# Designing a nanobody against the antitoxin HigA

The target, antitoxin HigA from Bacteroidales: MNTQTRHFFDPAKLPAVYHPGETLYEKLQEMGMEVKEFATKISIPEEVIVSVIKGQGSITPKMAETFEMITKIPAYMWLRHQKSYDDFIARKKTSL

The starting nanobody, numbered sequentially along its chain: EVQLVESGGGLVQAGGSLRLFCAASGFPVRYYTMAWLRQAPGKRREWVALINSAGVTNYADSVKDRFTISRDNAKNTVSLQMNSLKPEDTAIYFCARVRRSLPDLWGQGTQVTVSS

The two are predicted to dock like this:
């Protein structure tokens, strides 16, 4: 039941880039870590982390470094995802 | 346990409208990209609409301007309003939770049949 590869799905048709805060939330859930605990560990105000998780705030280079320390996802990957998302939003605004 | 349950499908005439609902339990929809997919008989399952955690939406070209995805975080539901329906919209429609690269959870689906 835990394999989903039998469904016909074409990944090349995926239309949008997630906000990287969704990945952060998913990773914290996997680690069993509450957002408040995470914010304390990296010395960033909880409300800033919550804004990222809600898709409102952006991941800065300083944040990306601290996210790597806890999540083990490299800082450059956080920043690339943020850039990709920002580019998607910019295109969406200009296209209609 | 995490679960998605779709509802609202049925038989409708071409040009008509239908609204689908998706009830999520076991996780909050507000933190995820949620999606509607569909699958016609013998065809691949395809994207229809999505709404990300920030409320930004995107649509397949074939349904753009006819379908609207929305989310109610308080009720933990996702909806799909379908207007100007065509026979080619006939399919089983699935609500899905999307993680980084793939839908990792979806329900049993709800049948939408559009007659000419």

Every structure and binding change here is a computer model's prediction, not an experimental observation.

## Trial 1: R100->P

We begin in the binder's CDR3, where R100 only grazes the target's Y18 and E26. Following R100->P, predicted binding is reduced relative to the starting design. The model cannot place this variant reliably, and such faint original contacts do not explain the loss. We keep the starting design.

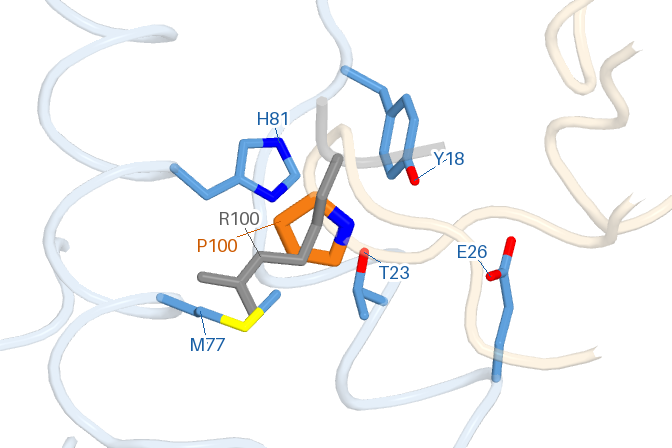
R100->P near target Y18 and E26, with the old side chain gray, the new one orange and target residues blue. Each close-up shows one of several predicted models, with close polar atoms joined by dashes; the discussion ignores those that don't recur across predictions.

## Trial 2: Y31->N + A54->Y + V98->I

The binder's Y31, in CDR1, rests against target Y25 and I53. Its A54, in CDR2, meets target G55, while V98 in CDR3 has no lasting contact. Against the best design so far, this combination likely loses on predicted binding. No dependable complex emerges. Losing an aromatic ring or crowding the target's glycine could each be responsible.

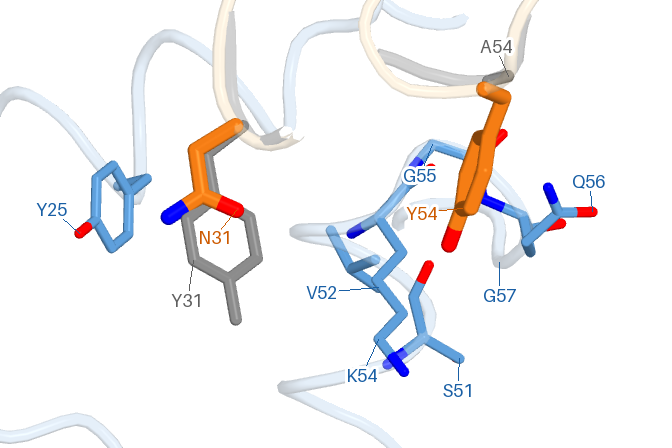
Y31->N + A54->Y laid onto the earlier pose, near target Y25, K54 and G55.

## Trial 3: S53->T + R100->G + S101->A

In CDR2, the binder's S53 hydrogen-bonds to target E22 through both backbone and side chain. R100 and S101 sit at the fringe, near target Y18. Introduced together, these mutations give a predicted affinity that is compromised, with no clear binding geometry. Threonine's extra methyl might disturb the E22 bonds, but we cannot separate that from the CDR3 changes.

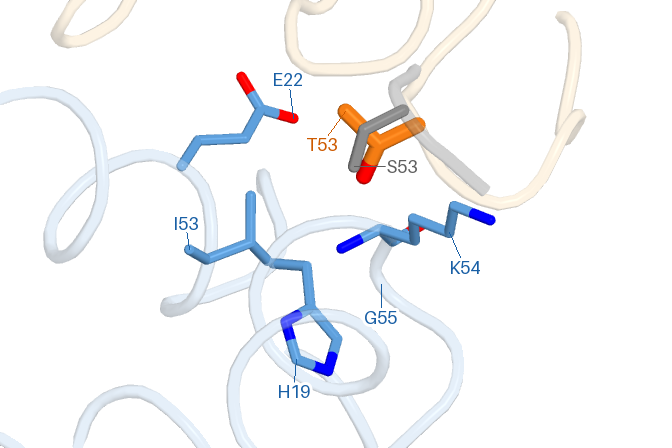
S53->T beside target E22, I53 and K54.

## Trial 4: R99->Y + L102->F

Staying in CDR3, the binder's R99 leans on target E26, and L102 on target F9. This variant, set against the best design so far, is predicted to be a weaker binder. Its placement is uncertain. The added rings may be too bulky for the loop, and a positive charge near the glutamate is also gone.

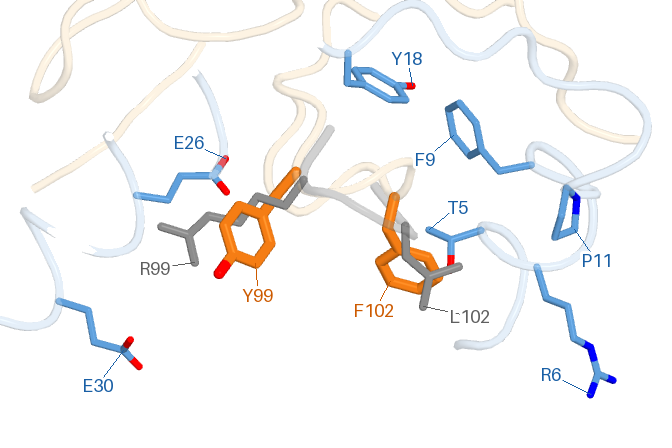
R99->Y + L102->F near target F9, Y18 and E26.

## Trial 5: Y32->F + T33->G

Back in CDR1, the binder's Y32 lies against target Y25, and T33 holds target E22 with backbone and side-chain hydrogen bonds. Predicted binding by this variant trails that of the best design so far, and the model finds no convincing fit. Both mutations remove a hydroxyl. I would suspect the threonine's, which engages E22, though neither is tested alone.

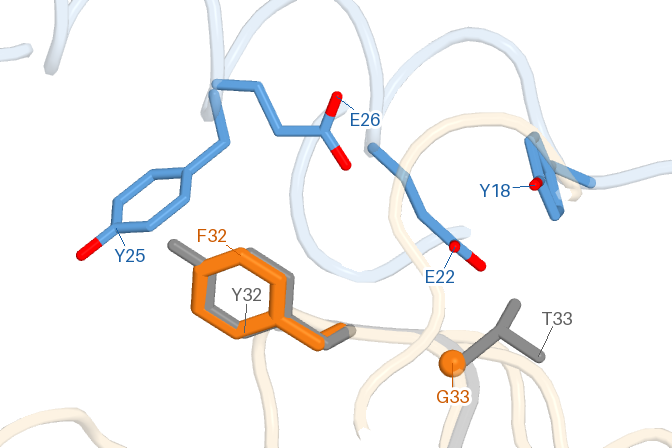
Y32->F + T33->G laid onto the earlier pose, near target E22 and Y25.

## Trial 6: N52->Y + V56->L + R100->H

The binder's N52, in CDR2, hydrogen-bonds to target Y85, and nearby V56 nestles against target I89 and K92. R100 is again only lightly involved. Following these mutations, computed binding is reduced, and the complex is poorly defined. Both CDR2 side chains grow, so crowding is plausible, but any of the three could contribute.

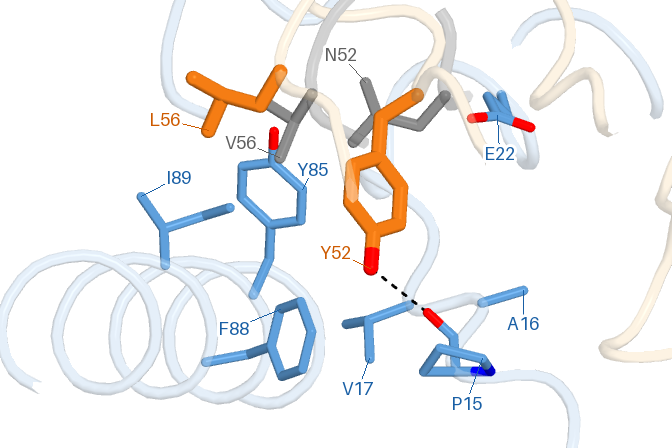
N52->Y + V56->L near target V17, Y85 and I89.

## Trial 7: N52->Y

Now take N52->Y alone, replacing the binder's amide that bonds to target Y85. Against the best design so far, it likely loses on predicted binding, again without a trustworthy placement. So this mutation is enough to cause a loss, probably because a large ring cannot reproduce the short amide's geometry. We still hold the starting design.

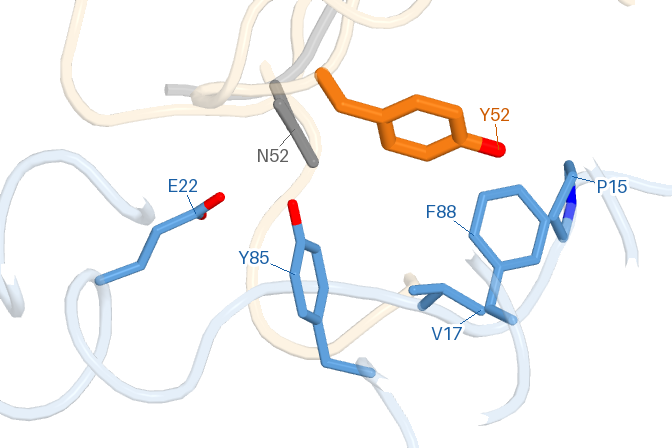
N52->Y near target P15, V17 and Y85.

## Trial 8: R30->E + R100->P

The binder's R30, in CDR1, puts a positive charge close to the target's positive K54. R100 brushes target Y18 and E26. Introduced together, these mutations give a predicted affinity that is greatly improved.

E30 forms a salt bridge with K54, and P100 settles against Y18. Binder S53 also gains contact with K54, and S101 bonds to E26, while P103 leaves target F9. Remember that R100->P alone was a loss. The charge reversal is what separates those two variants, presumably by turning repulsion into attraction. Whether proline helps alongside it remains open. We carry both forward.

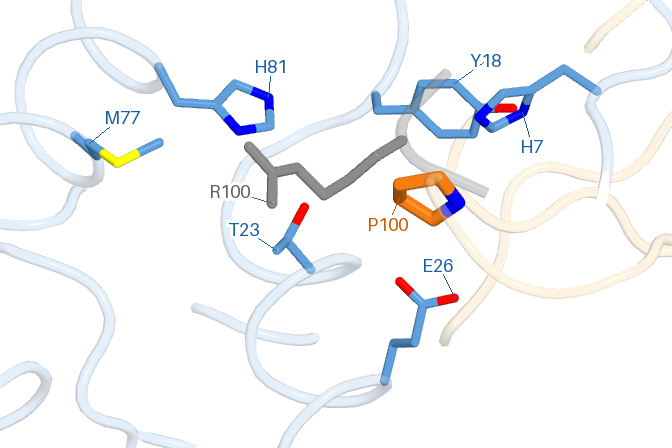
R100->P near target Y18, T23 and E26.

## Trial 9: R99->Y

In our updated binder, R99 only skims target Y18, E26 and Q29. The R99->Y variant, set against the best design so far, is predicted to be a much weaker binder. The model no longer settles on a complex. Those light contacts hardly explain the drop, though a rigid ring may fit poorly where a flexible chain can bend away.

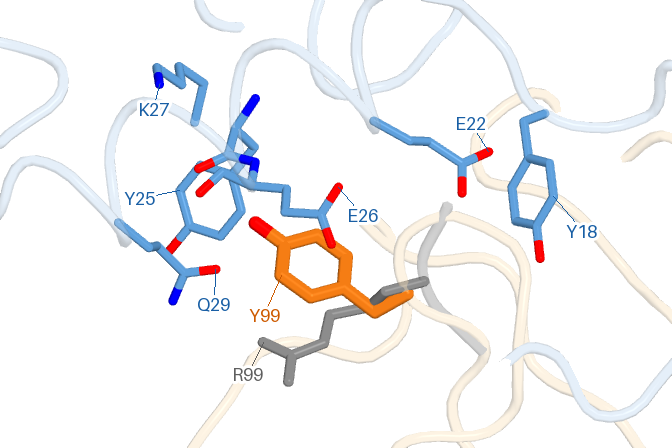
R99->Y laid onto the earlier pose, near target Y18, E26 and Q29.

## Trial 10: T33->A + P100->F

The binder's T33 and P100 both rest on target Y18, and T33 keeps its bonds to E22. Predicted binding by this variant falls far behind that of the best design so far, with no reliable pose. Alanine lacks the hydroxyl for E22, and phenylalanine exchanges proline's backbone restraint for bulk. Either could be costly.

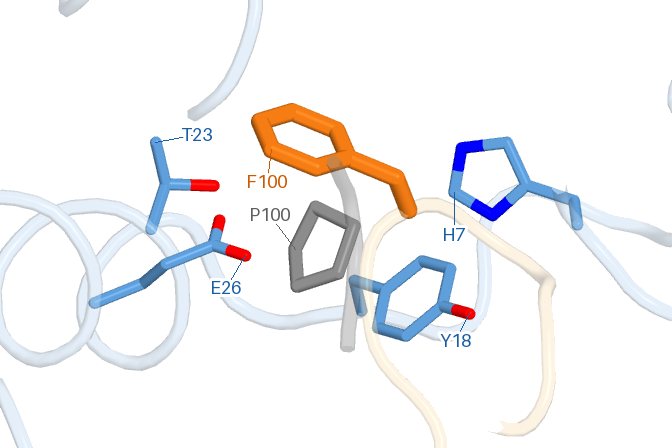
P100->F laid onto the earlier pose, near target Y18 and E26.

## Trial 11: S101->E

The binder's S101 now hydrogen-bonds to target E26 through its backbone and its hydroxyl. Following S101->E, predicted binding is sharply reduced. The binder shifts, E101 makes only glancing contact with target F9 and Y18, and binder S53 loses touch with K54. We have probably replaced a hydrogen-bond donor with a charge that E26 repels.

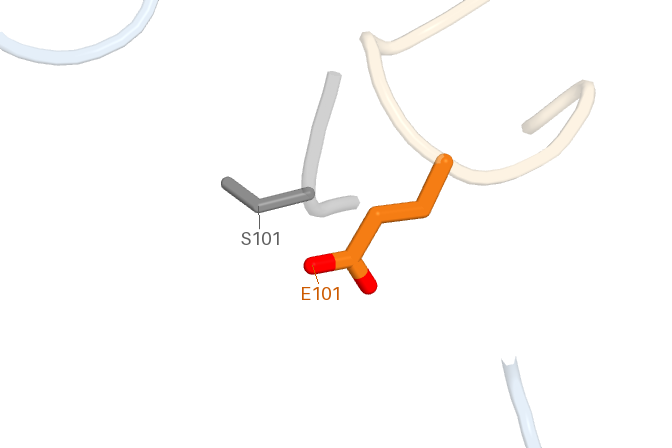
S101->E with the old binder laid onto the new pose, where no target residue is close enough to be drawn.

## Trial 12: S101->G

Here the same binder serine, bonded to target E26, gives up its side chain altogether. Against the best design so far, S101->G likely loses on predicted binding. The pose moves again, leaving G101 just within reach of target Y18. The loss is smaller than with glutamate, which suggests that the hydroxyl matters in itself and that a negative charge adds a further penalty.

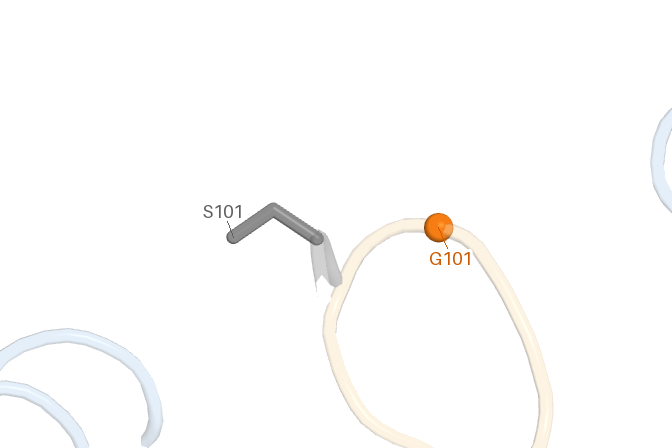
S101->G with the old binder laid onto the new pose, and no target residue near enough to show.

## Trial 13: D104->Y

Toward the end of CDR3, the binder's D104 has only marginal contact with target H7 and F8. Introduced into the binder, D104->Y gives a predicted affinity that is improved. The tyrosine lies against target F9 and L14, and binder R45, L50 and V98 gain contacts with target F9, P15 and L14, respectively. An aromatic ring likely suits this greasy patch better than a carboxylate does. We keep Y104.

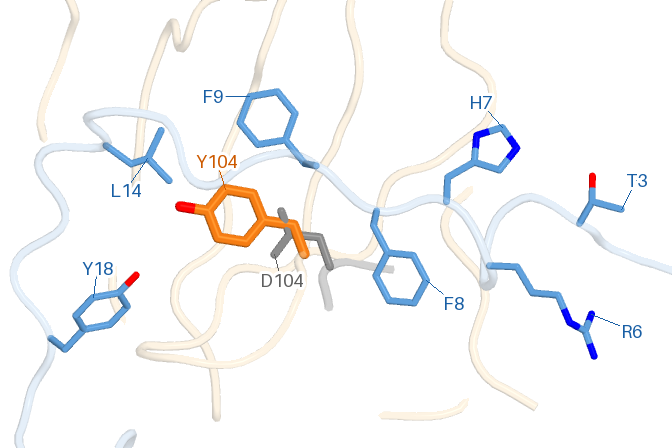
D104->Y near target H7, F8, F9 and L14.

## Trial 14: Y31->F + N58->Q + R99->M

The binder's Y31 contacts target Y25, I53 and K54. Its N58, in CDR2, bonds to the backbone of target P15, and R99 remains loosely engaged. This variant, set against the best design so far, is predicted to be a stronger binder.

F31 keeps the ring's contacts and adds target V50. The longer Q58 reaches the backbone of V17 as well as P15. M99 lies along E26, with its own backbone bonding to Y18. Each change plausibly tightens the fit, but none can claim the credit alone. All three go forward.

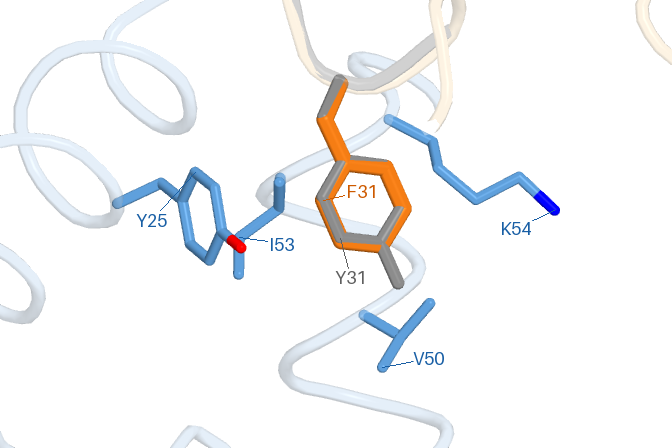
Y31->F among target Y25, V50, I53 and K54.

## Trial 15: F31->M + N52->S + L102->V

The binder's F31 sits among target Y25, V50, I53 and K54. N52 bonds to target Y85 and the V17 backbone, while L102 rests on E26 and bonds to it through its own backbone. Predicted binding by this variant trails that of the best design so far by a wide margin. No credible complex appears. All three side chains shrink, possibly leaving gaps and putting hydrogen-bond partners out of reach.

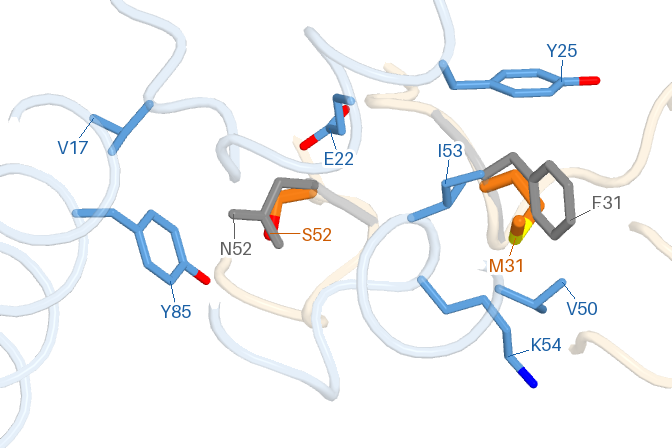
F31->M + N52->S laid onto the earlier pose, near target V17, Y25, V50 and Y85.

## Trial 16: S53->K + L102->H + L105->H

The binder's S53 is closely surrounded, bonding to target E22 and the I53 backbone while touching K54. L102 engages target E26, and L105 in CDR3 scarcely reaches target T5. Following these mutations, computed binding is greatly reduced, and the pose is unresolved. Lysine may be too long for the serine's niche and repelled by K54, although the histidines could also contribute.

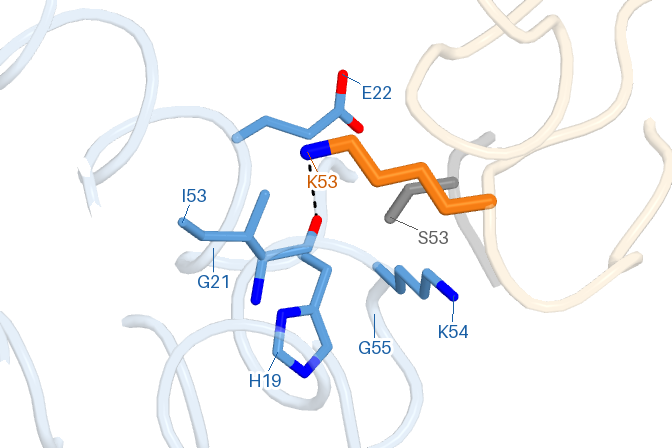
S53->K near target E22, I53 and K54.

## Trial 17: A54->G + L102->G

The binder's A54 touches target G55, and L102 still engages target E26. Against the best design so far, this pair likely ties on predicted binding. G54 makes a backbone-to-backbone hydrogen bond with target K54, while G102 nearly lets go of E26. Binder P100 gains contact with E22, but F31 loses V50 and M99 loses its bond to Y18. Gains and losses may simply cancel, and we adopt neither glycine.

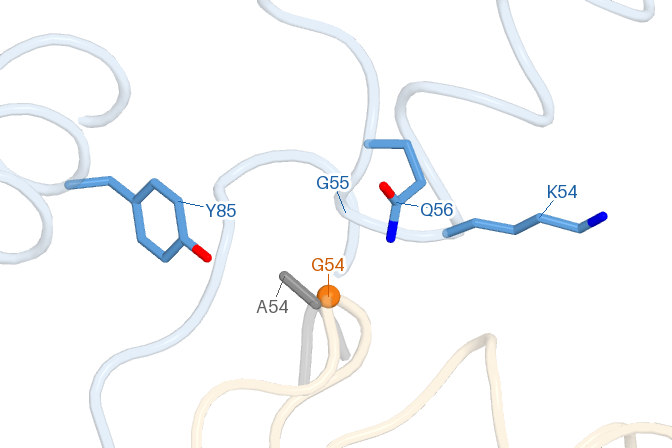
A54->G near target K54, G55 and Q56.

## Trial 18: S53->T + P100->L

The binder's S53 bonds to target E22 and the I53 backbone, and P100 sits against target Y18 and E26. Introduced together, these mutations give a predicted affinity that is severely compromised. The model cannot dock the variant with any certainty. Threonine may crowd the serine's site, or leucine may loosen CDR3, and we cannot tell which.

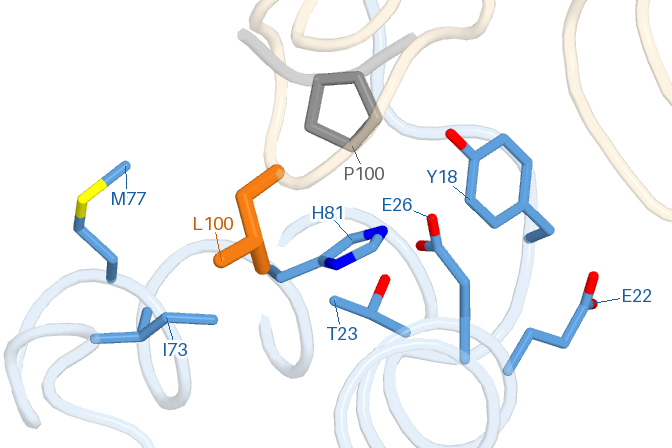
P100->L near target Y18, E22 and E26.

## The resulting nanobody

The best design overall comes from trial 14 and carries R30->E + Y31->F + N58->Q + R99->M + R100->P + D104->Y. It is predicted to bind far better than the start, with a confidently modelled interface.

Its sequence: EVQLVESGGGLVQAGGSLRLFCAASGFPVEFYTMAWLRQAPGKRREWVALINSAGVTQYADSVKDRFTISRDNAKNTVSLQMNSLKPEDTAIYFCARVMPSLPYLWGQGTQVTVSS

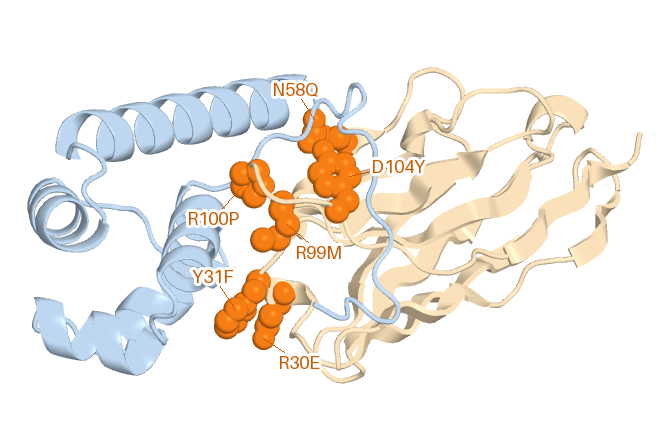
The final complex, with the target pale blue, the binder pale orange and side chains that differ from the start as orange spheres.

## What HigA wants from a binder

The predictions favor a negative charge at binder position 30, opposite target K54. They also favor small hydrogen-bond donors facing the target's glutamates: binder T33 and S53 at E22, and S101 at E26. Only the last is tested on its own. Binder N52 and Q58 supply amides for the target's backbone around P15 and V17, with N52 also reaching Y85.

Around that polar center, the modelled interface favors nonpolar contact. Aromatic rings suit binder position 31, by target Y25 and V50, and position 104, by target L14. Binder M99 and P100 line target Y18 and E26, though their individual benefit is unproven. Framework residues W47 and W106 cover the target's N-terminal loop, and binder V56 meets target I89 and K92.

Finally, the predictions argue against a positive charge facing target K54, glutamate or glycine at binder position 101, and tyrosine at binder positions 52 or 99. Every variant that alters binder T33 or S53 also loses, always with other mutations present, so the cautious choice is to keep both.